# Mutating a minibinder against bacterial thioredoxin 2

The starting design was a 71-residue minibinder that lay against its target, the bacterial redox protein thioredoxin 2, with two helices and the loop between them.

Target sequence: MSGKYFEATDQNFQAEILNSDKVALVDFWAAWCGPCMMLGPVIEELAGDYEGKAIIAKLNVDENPNTAGQYGIRSIPTMLIIKGGKVVDQMVGALPKNMIAKKLDEHIG

Starting design: DKSIEEKMIEFIIKLLKSMKENGYSYDEKVIKYTFREFVKQIGIKFSKKELEKLEKEFIKKFKELAKIILQ

Predicted complex (target, then binder):
Amino acid sequence: MSGKYFEATDQNFQAEILNSDKVALVDFWAAWCGPCMMLGPVIEELAGDYEGKAIIAKLNVDENPNTAGQYGIRSIPTMLIIKGGKVVDQMVGALPKNMIAKKLDEHIG
Amino acid sequence: DKSIEEKMIEFIIKLLKSMKENGYSYDEKVIKYTFREFVKQIGIKFSKKELEKLEKEFIKKFKELAKIILQ
Repeated sequence: MSGKYFEATDQNFQAEILNSDKVALVDFWAAWCGPCMMLGPVIEELAGDYEGKAIIAKLNVDENPNTAGQYGIRSIPTMLIIKGGKVVDQMVGALPKNMIAKKLDEHIG
Repeated sequence: DKSIEEKMIEFIIKLLKSMKENGYSYDEKVIKYTFREFVKQIGIKFSKKELEKLEKEFIKKFKELAKIILQ
């Protein structure tokens, strides 16, 4: 079963992403972005696969410009891996699930 | 003032142009995911029966427009 990803916002990002003791994957996206829509189902699968292991989140850049601006998001989709309140990895573009999972696993352990 | 059908067509065209510009394609998982985002964006509550009908229309229109735009 595909899992439910966390909806990250300007209001909850600090408490739920940065302050978490779990590694987080944050997908920065927008509805006008075709490649972002290709990535959507992959993020849902990862949310199921990593339930209890990592936070799998999406952040809509049109609705949450402050967080997107804070991290200098200049193209979408962009995925950030955040650990201990710091960006530890970045992936740009719609990547295959196995590549995203590999990078995420590198930081969980 | 725009009808749901007009909003749907505009949404799909904008998205397909973005896909064409970036060289990406789609499958049915992508279309269904995109439909869910479309419904969220228009902000109208639909019954289960209405959503089923709207999804069929969305998939049909997406595929029709994709044949034109993503050549």

The binder's first helix covered target Trp32, Gly34 and Pro35, and its loop reached target Met38. Its second helix crossed target Met37 and Pro41, with charged side chains along the rim.

All structures and outcomes here were computed, and none was measured. Each round mutated the best design so far, called the template, and was compared with it.

## Round 1: K40A

Binder Lys40 hydrogen-bonded to target Tyr5 and formed a salt bridge with Glu7. Following K40A, the binder was predicted to bind much less tightly. No reliable pose emerged, perhaps because alanine offered neither charge nor reach.

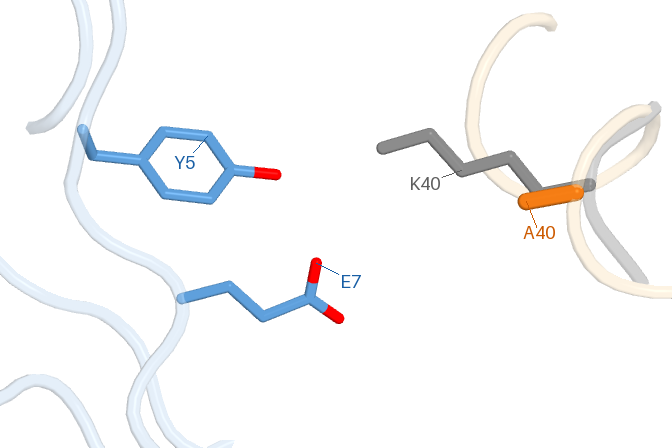
K40A beside target Tyr5 and Glu7, with the old side chain gray, the new one orange and target residues blue. Dashes in these pictures mark polar contacts in a single prediction; the text follows the consensus of the predictions, so the two can differ.

## Round 2: E37D

Binder Glu37, in the second helix, rested against target Trp29 and Met37. The computed verdict on E37D was sharply reduced binding, with no dependable placement. Aspartate kept the charge but was one methylene shorter, suggesting that length mattered.

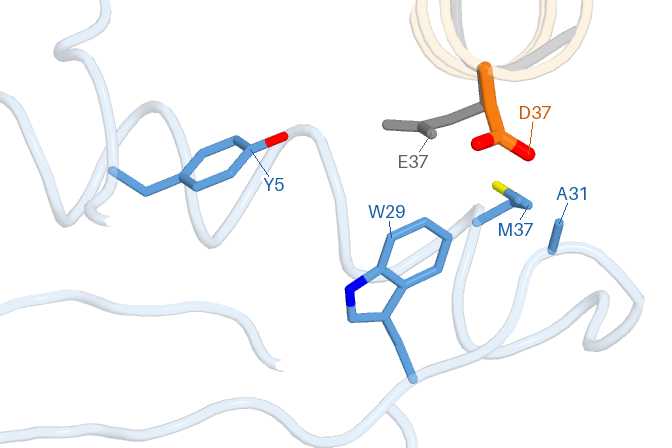
E37D overlaid on the template's pose, near target Trp29 and Met37.

## Round 3: L15I

Binder Leu15, in the first helix, touched target Trp32 and Met37. L15I left the design a stronger predicted binder, and it became the template. Isoleucine kept those contacts and added Gly34. Branching closer to the backbone probably fitted the surface beside this glycine better.

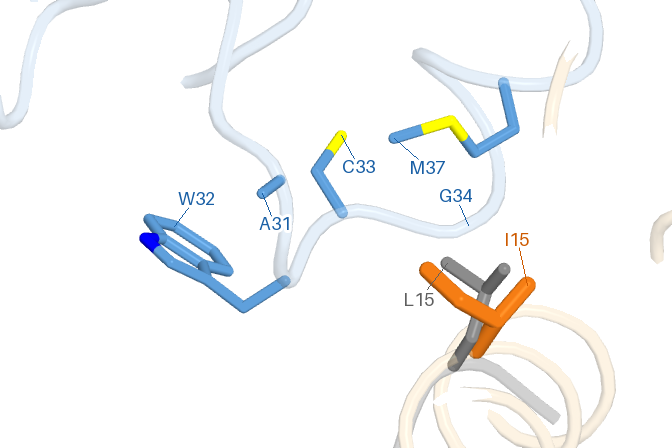
L15I among target Trp32, Gly34 and Met37.

## Round 4: S18F

Binder Ser18 hydrogen-bonded to the backbone of target Gly34. S18F greatly worsened modelled binding, and the pose became uncertain. Phenylalanine could not make that bond and may have been too bulky so near the target's main chain.

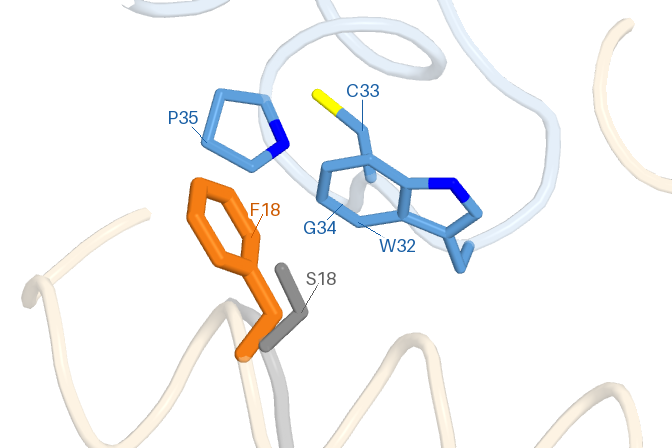
S18F overlaid on the template's pose, near target Trp32 and Gly34.

## Round 5: E37Y

Binder Glu37 still lay on target Trp29 and Met37. Following E37Y, the binder was expected to bind less tightly. Tyrosine kept both contacts and added Ala31, but binder Ile15 lost target Gly34, and binder Lys40 lost its bond to target Tyr5. Accommodating the ring may have shifted the binder.

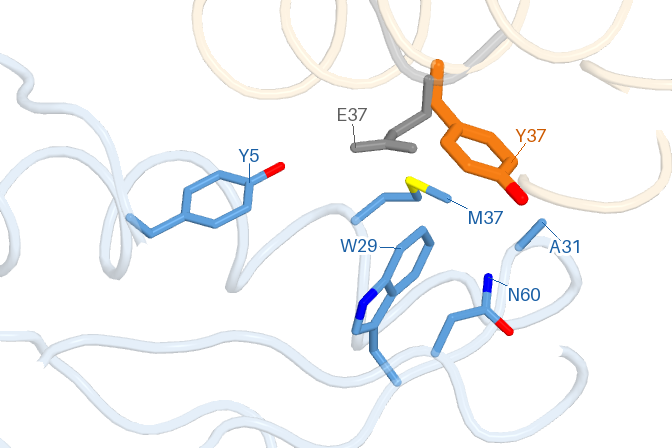
E37Y beside target Trp29, Ala31 and Met37.

## Round 6: N22H+Y33H

Binder Asn22 touched target Pro35, while binder Tyr33 spanned target Met37, Gly40, Pro41 and Glu44 and hydrogen-bonded to Lys58. The predicted verdict on N22H+Y33H was greatly reduced binding, without a trustworthy pose. Losing tyrosine's broad ring and hydroxyl was a plausible cause, but neither mutation was tested alone.

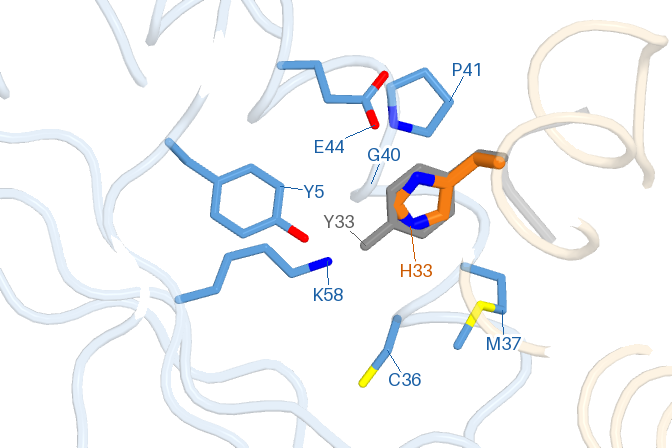
Y33H near target Met37, Pro41, Glu44 and Lys58.

## Round 7: F11Y+M19L

In the first helix, binder Phe11 grazed target Ala31, and binder Met19 lay on target Gly34. F11Y+M19L made a stronger predicted binder, and both were carried forward. Tyr11 settled against Ala31 and hydrogen-bonded to its backbone, while Leu19 added target Met38. The new hydroxyl, the added nonpolar packing, or both could have helped.

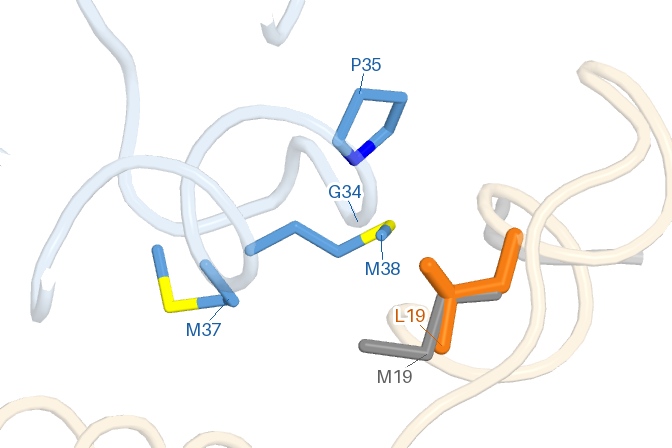
M19L beside target Gly34 and Met38.

## Round 8: K14F+V30Y

Binder Lys14 brushed target Trp32, and binder Val30, in the second helix, nestled against target Met37 and Met38. K14F+V30Y severely worsened computed binding and gave no reliable pose. Tyrosine may have overfilled the valine's space, although the loss of lysine could also have been responsible.

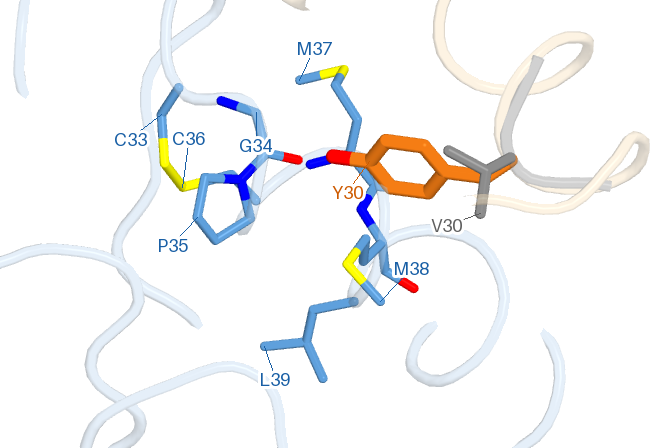
V30Y overlaid on the template's pose, near target Met37 and Met38.

## Round 9: I4V+I31A

Neither binder Ile4, in the first helix, nor Ile31, in the second, touched the target consistently. Following I4V+I31A, the binder was predicted to bind more tightly, and it became the template. The smaller replacements made no lasting target contact either, so contacts did not explain the gain.

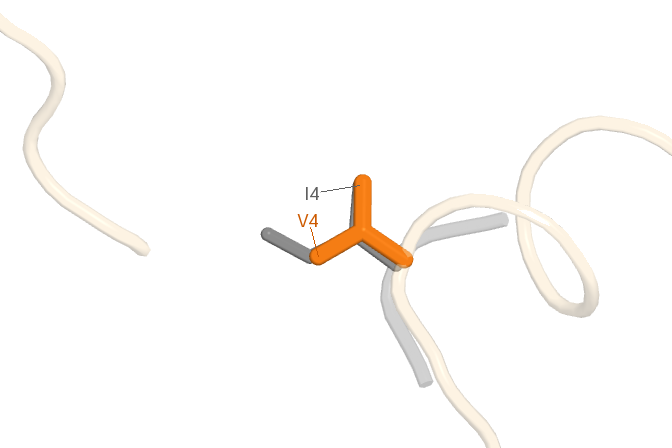
I4V, with no target residue close enough to draw.

## Round 10: Y11F+E37K

Binder Tyr11 touched and hydrogen-bonded to target Ala31, and binder Glu37 lay on target Trp29 and Met37. The modelled verdict on Y11F+E37K was reduced binding. Phe11 kept the packing but lost the bond. Lys37 retained glutamate's contacts and bonded to target Tyr5, while binder Lys40 exchanged Tyr5 for a salt bridge with target Glu7. Either the missing hydroxyl or the reversed charge might have been costly.

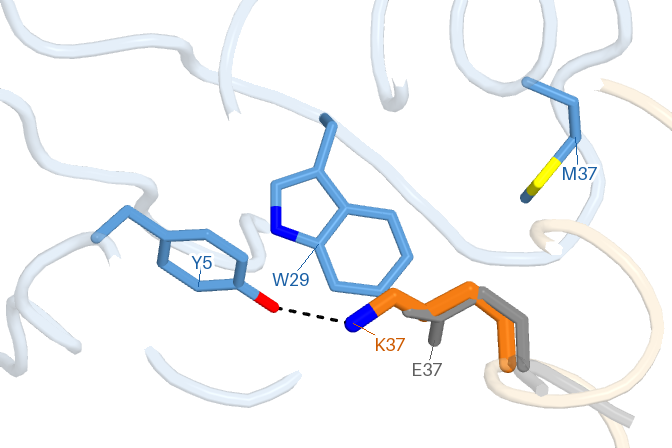
E37K beside target Tyr5, Trp29 and Met37.

## Round 11: S25N

Binder Ser25, in the loop, only skimmed target Met38. S25N left the design a stronger predicted binder and entered the template. Asparagine's contact was equally faint, so the interface offered no clear explanation.

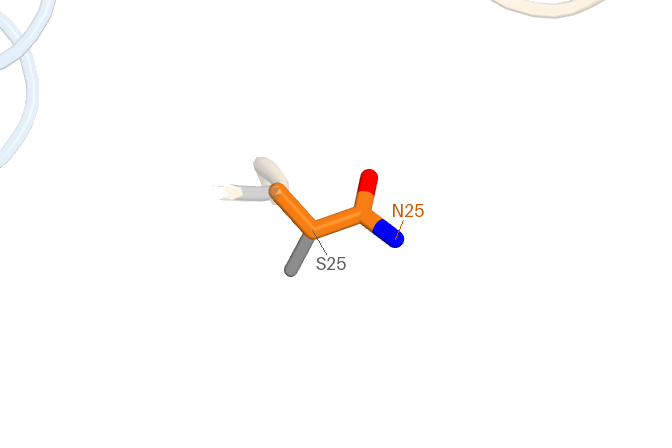
S25N, with no target residue near enough to show.

## Round 12: Y11F+Y24M

Binder Tyr11 was bonded to the backbone of target Ala31, and binder Tyr24, in the loop, covered target Pro35, Met38 and Ala94. Y11F+Y24M left predicted binding about the same, and the template stood. Phe11 still touched Ala31 without the bond, and Met24 kept only Pro35. The lost contacts thus appeared dispensable here, which pointed tentatively to E37K as the liability in round 10.

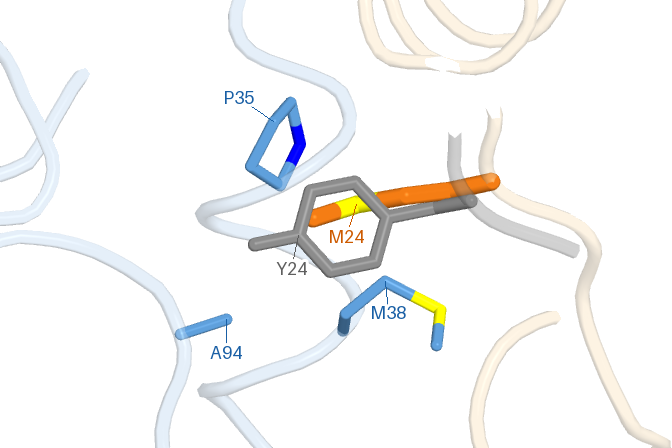
Y24M near target Pro35, Met38 and Ala94.

## Round 13: K14Q

Binder Lys14 leaned on target Trp32. Following K14Q, the binder was expected to bind far less tightly, and it could not be placed with confidence. Lysine's long chain and positive charge may have suited the tryptophan ring, and neither glutamine nor the earlier phenylalanine offered that combination.

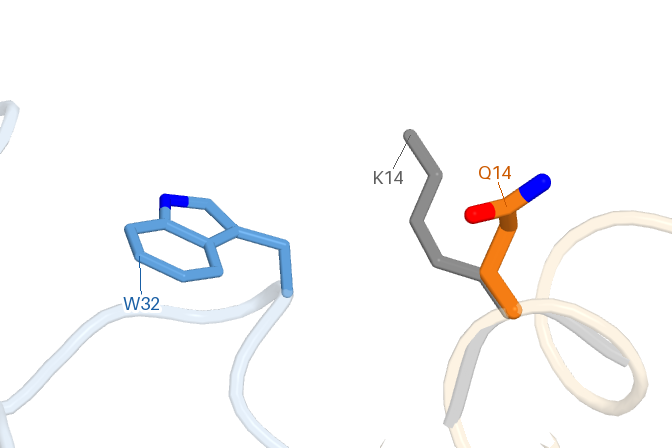
K14Q overlaid on the template's pose, beside target Trp32.

## Round 14: Y11Q+S18L

Binder Tyr11 and Ser18 hydrogen-bonded to the backbone of target Ala31 and Gly34, respectively. The computed verdict on Y11Q+S18L was greatly reduced binding. Gln11 made no consistent contact, and Leu18 lay on target Trp32. Binder Lys14 and Ile15 both lost Trp32, and Ile15 also lost Gly34.

The second helix gained contacts with target Tyr5, Glu7 and Lys58, but these did not compensate. As with S18F, replacing the small serine may have disrupted the first helix's seating, though Y11Q could have contributed.

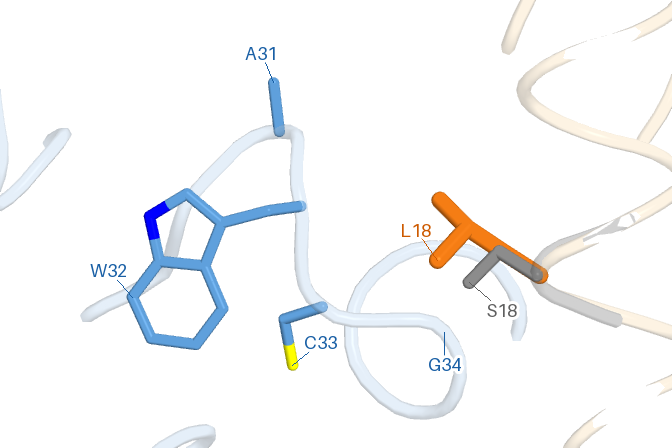
S18L near target Trp32 and Gly34, with the old binder overlaid on the new pose.

## Round 15: L19I

Binder Leu19 sat against target Gly34 and Met38. L19I made a much weaker predicted binder with no dependable pose. Methionine and leucine had both been accommodated here, so isoleucine's branch next to the backbone was the likely difficulty. The same swap had helped at position 15, showing how local such shape preferences can be.

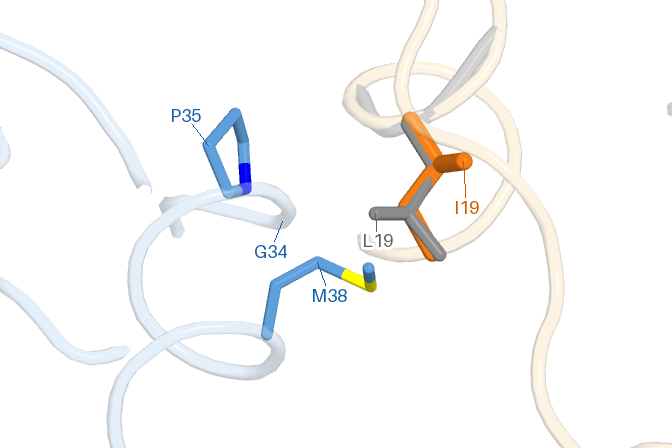
L19I overlaid on the template's pose, near target Gly34 and Met38.

## Round 16: R36F

Binder Arg36, in the second helix, formed a salt bridge with target Glu44. R36F greatly worsened modelled binding and left the pose unresolved. Phenylalanine probably deprived the carboxylate of its partner and put a nonpolar ring beside a charge.

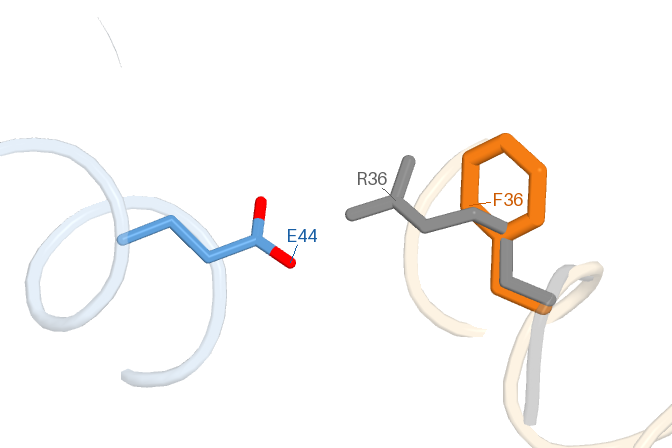
R36F overlaid on the template's pose, beside target Glu44.

## Round 17: E37W

Binder Glu37 remained against target Trp29 and Met37. Following E37W, the binder was predicted to bind much less tightly. Tryptophan kept both contacts, but binder Gln41 lost target Ala31. Like tyrosine, the bulky ring may have unsettled its neighbours, although this small contact change hardly accounted for so large a drop.

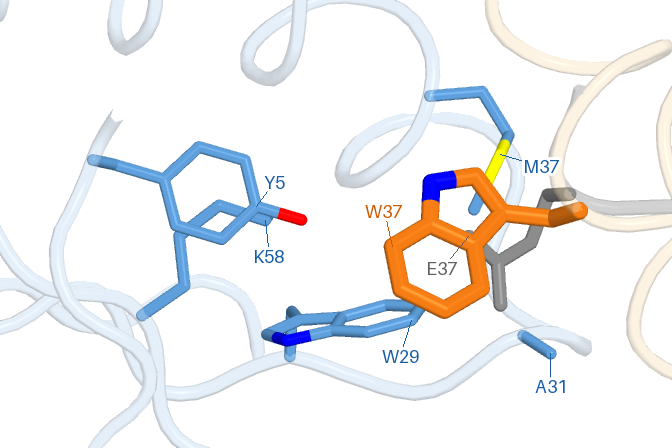
E37W among target Trp29, Ala31 and Met37.

## The final design

The best design came from round 11 and carried I4V+F11Y+L15I+M19L+S25N+I31A. Its predicted binding was far better than that of the starting design, and its interface was modelled with confidence.

Final design: DKSVEEKMIEYIIKILKSLKENGYNYDEKVAKYTFREFVKQIGIKFSKKELEKLEKEFIKKFKELAKIILQ

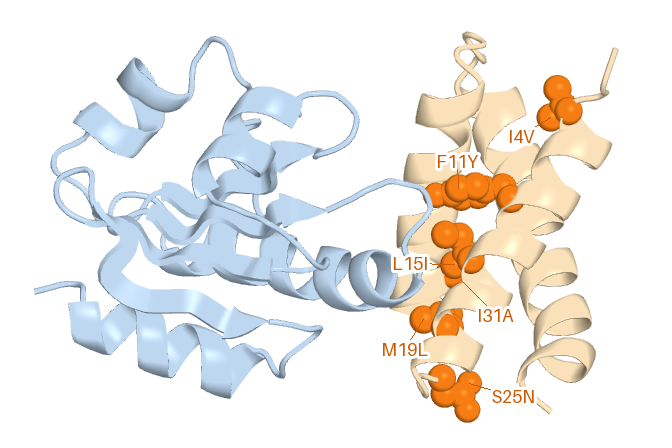
The final complex, with the target pale blue, the binder pale orange and the mutated side chains as orange spheres.

## What this target wants from a binder

The predictions favored closely fitted aliphatic side chains over target Trp32, Gly34, Met37 and Met38: binder Ile15, Leu19 and Val30. Beside them, they favored a small hydrogen-bonding Ser18 at the Gly34 backbone and a long, positive Lys14 against Trp32. Binder Tyr33 spanned the target helix around Pro41, though its contribution was never isolated.

At the rim, they favored positive binder residues: Arg36 opposite target Glu44, and Lys40 near target Tyr5 and Glu7, although the Lys40 contacts varied between models. At binder position 37, glutamate fared better than every shorter, aromatic or positive replacement tried. Binder positions 11 and 24 tolerated phenylalanine and methionine together, and gains also came from Val4 with Ala31, and from Asn25, all with little or no target contact.

The predictions argued against bulk at binder positions 18 and 37, and possibly 30, against isoleucine at 19, and against giving up the positive side chains at 14, 36 and 40.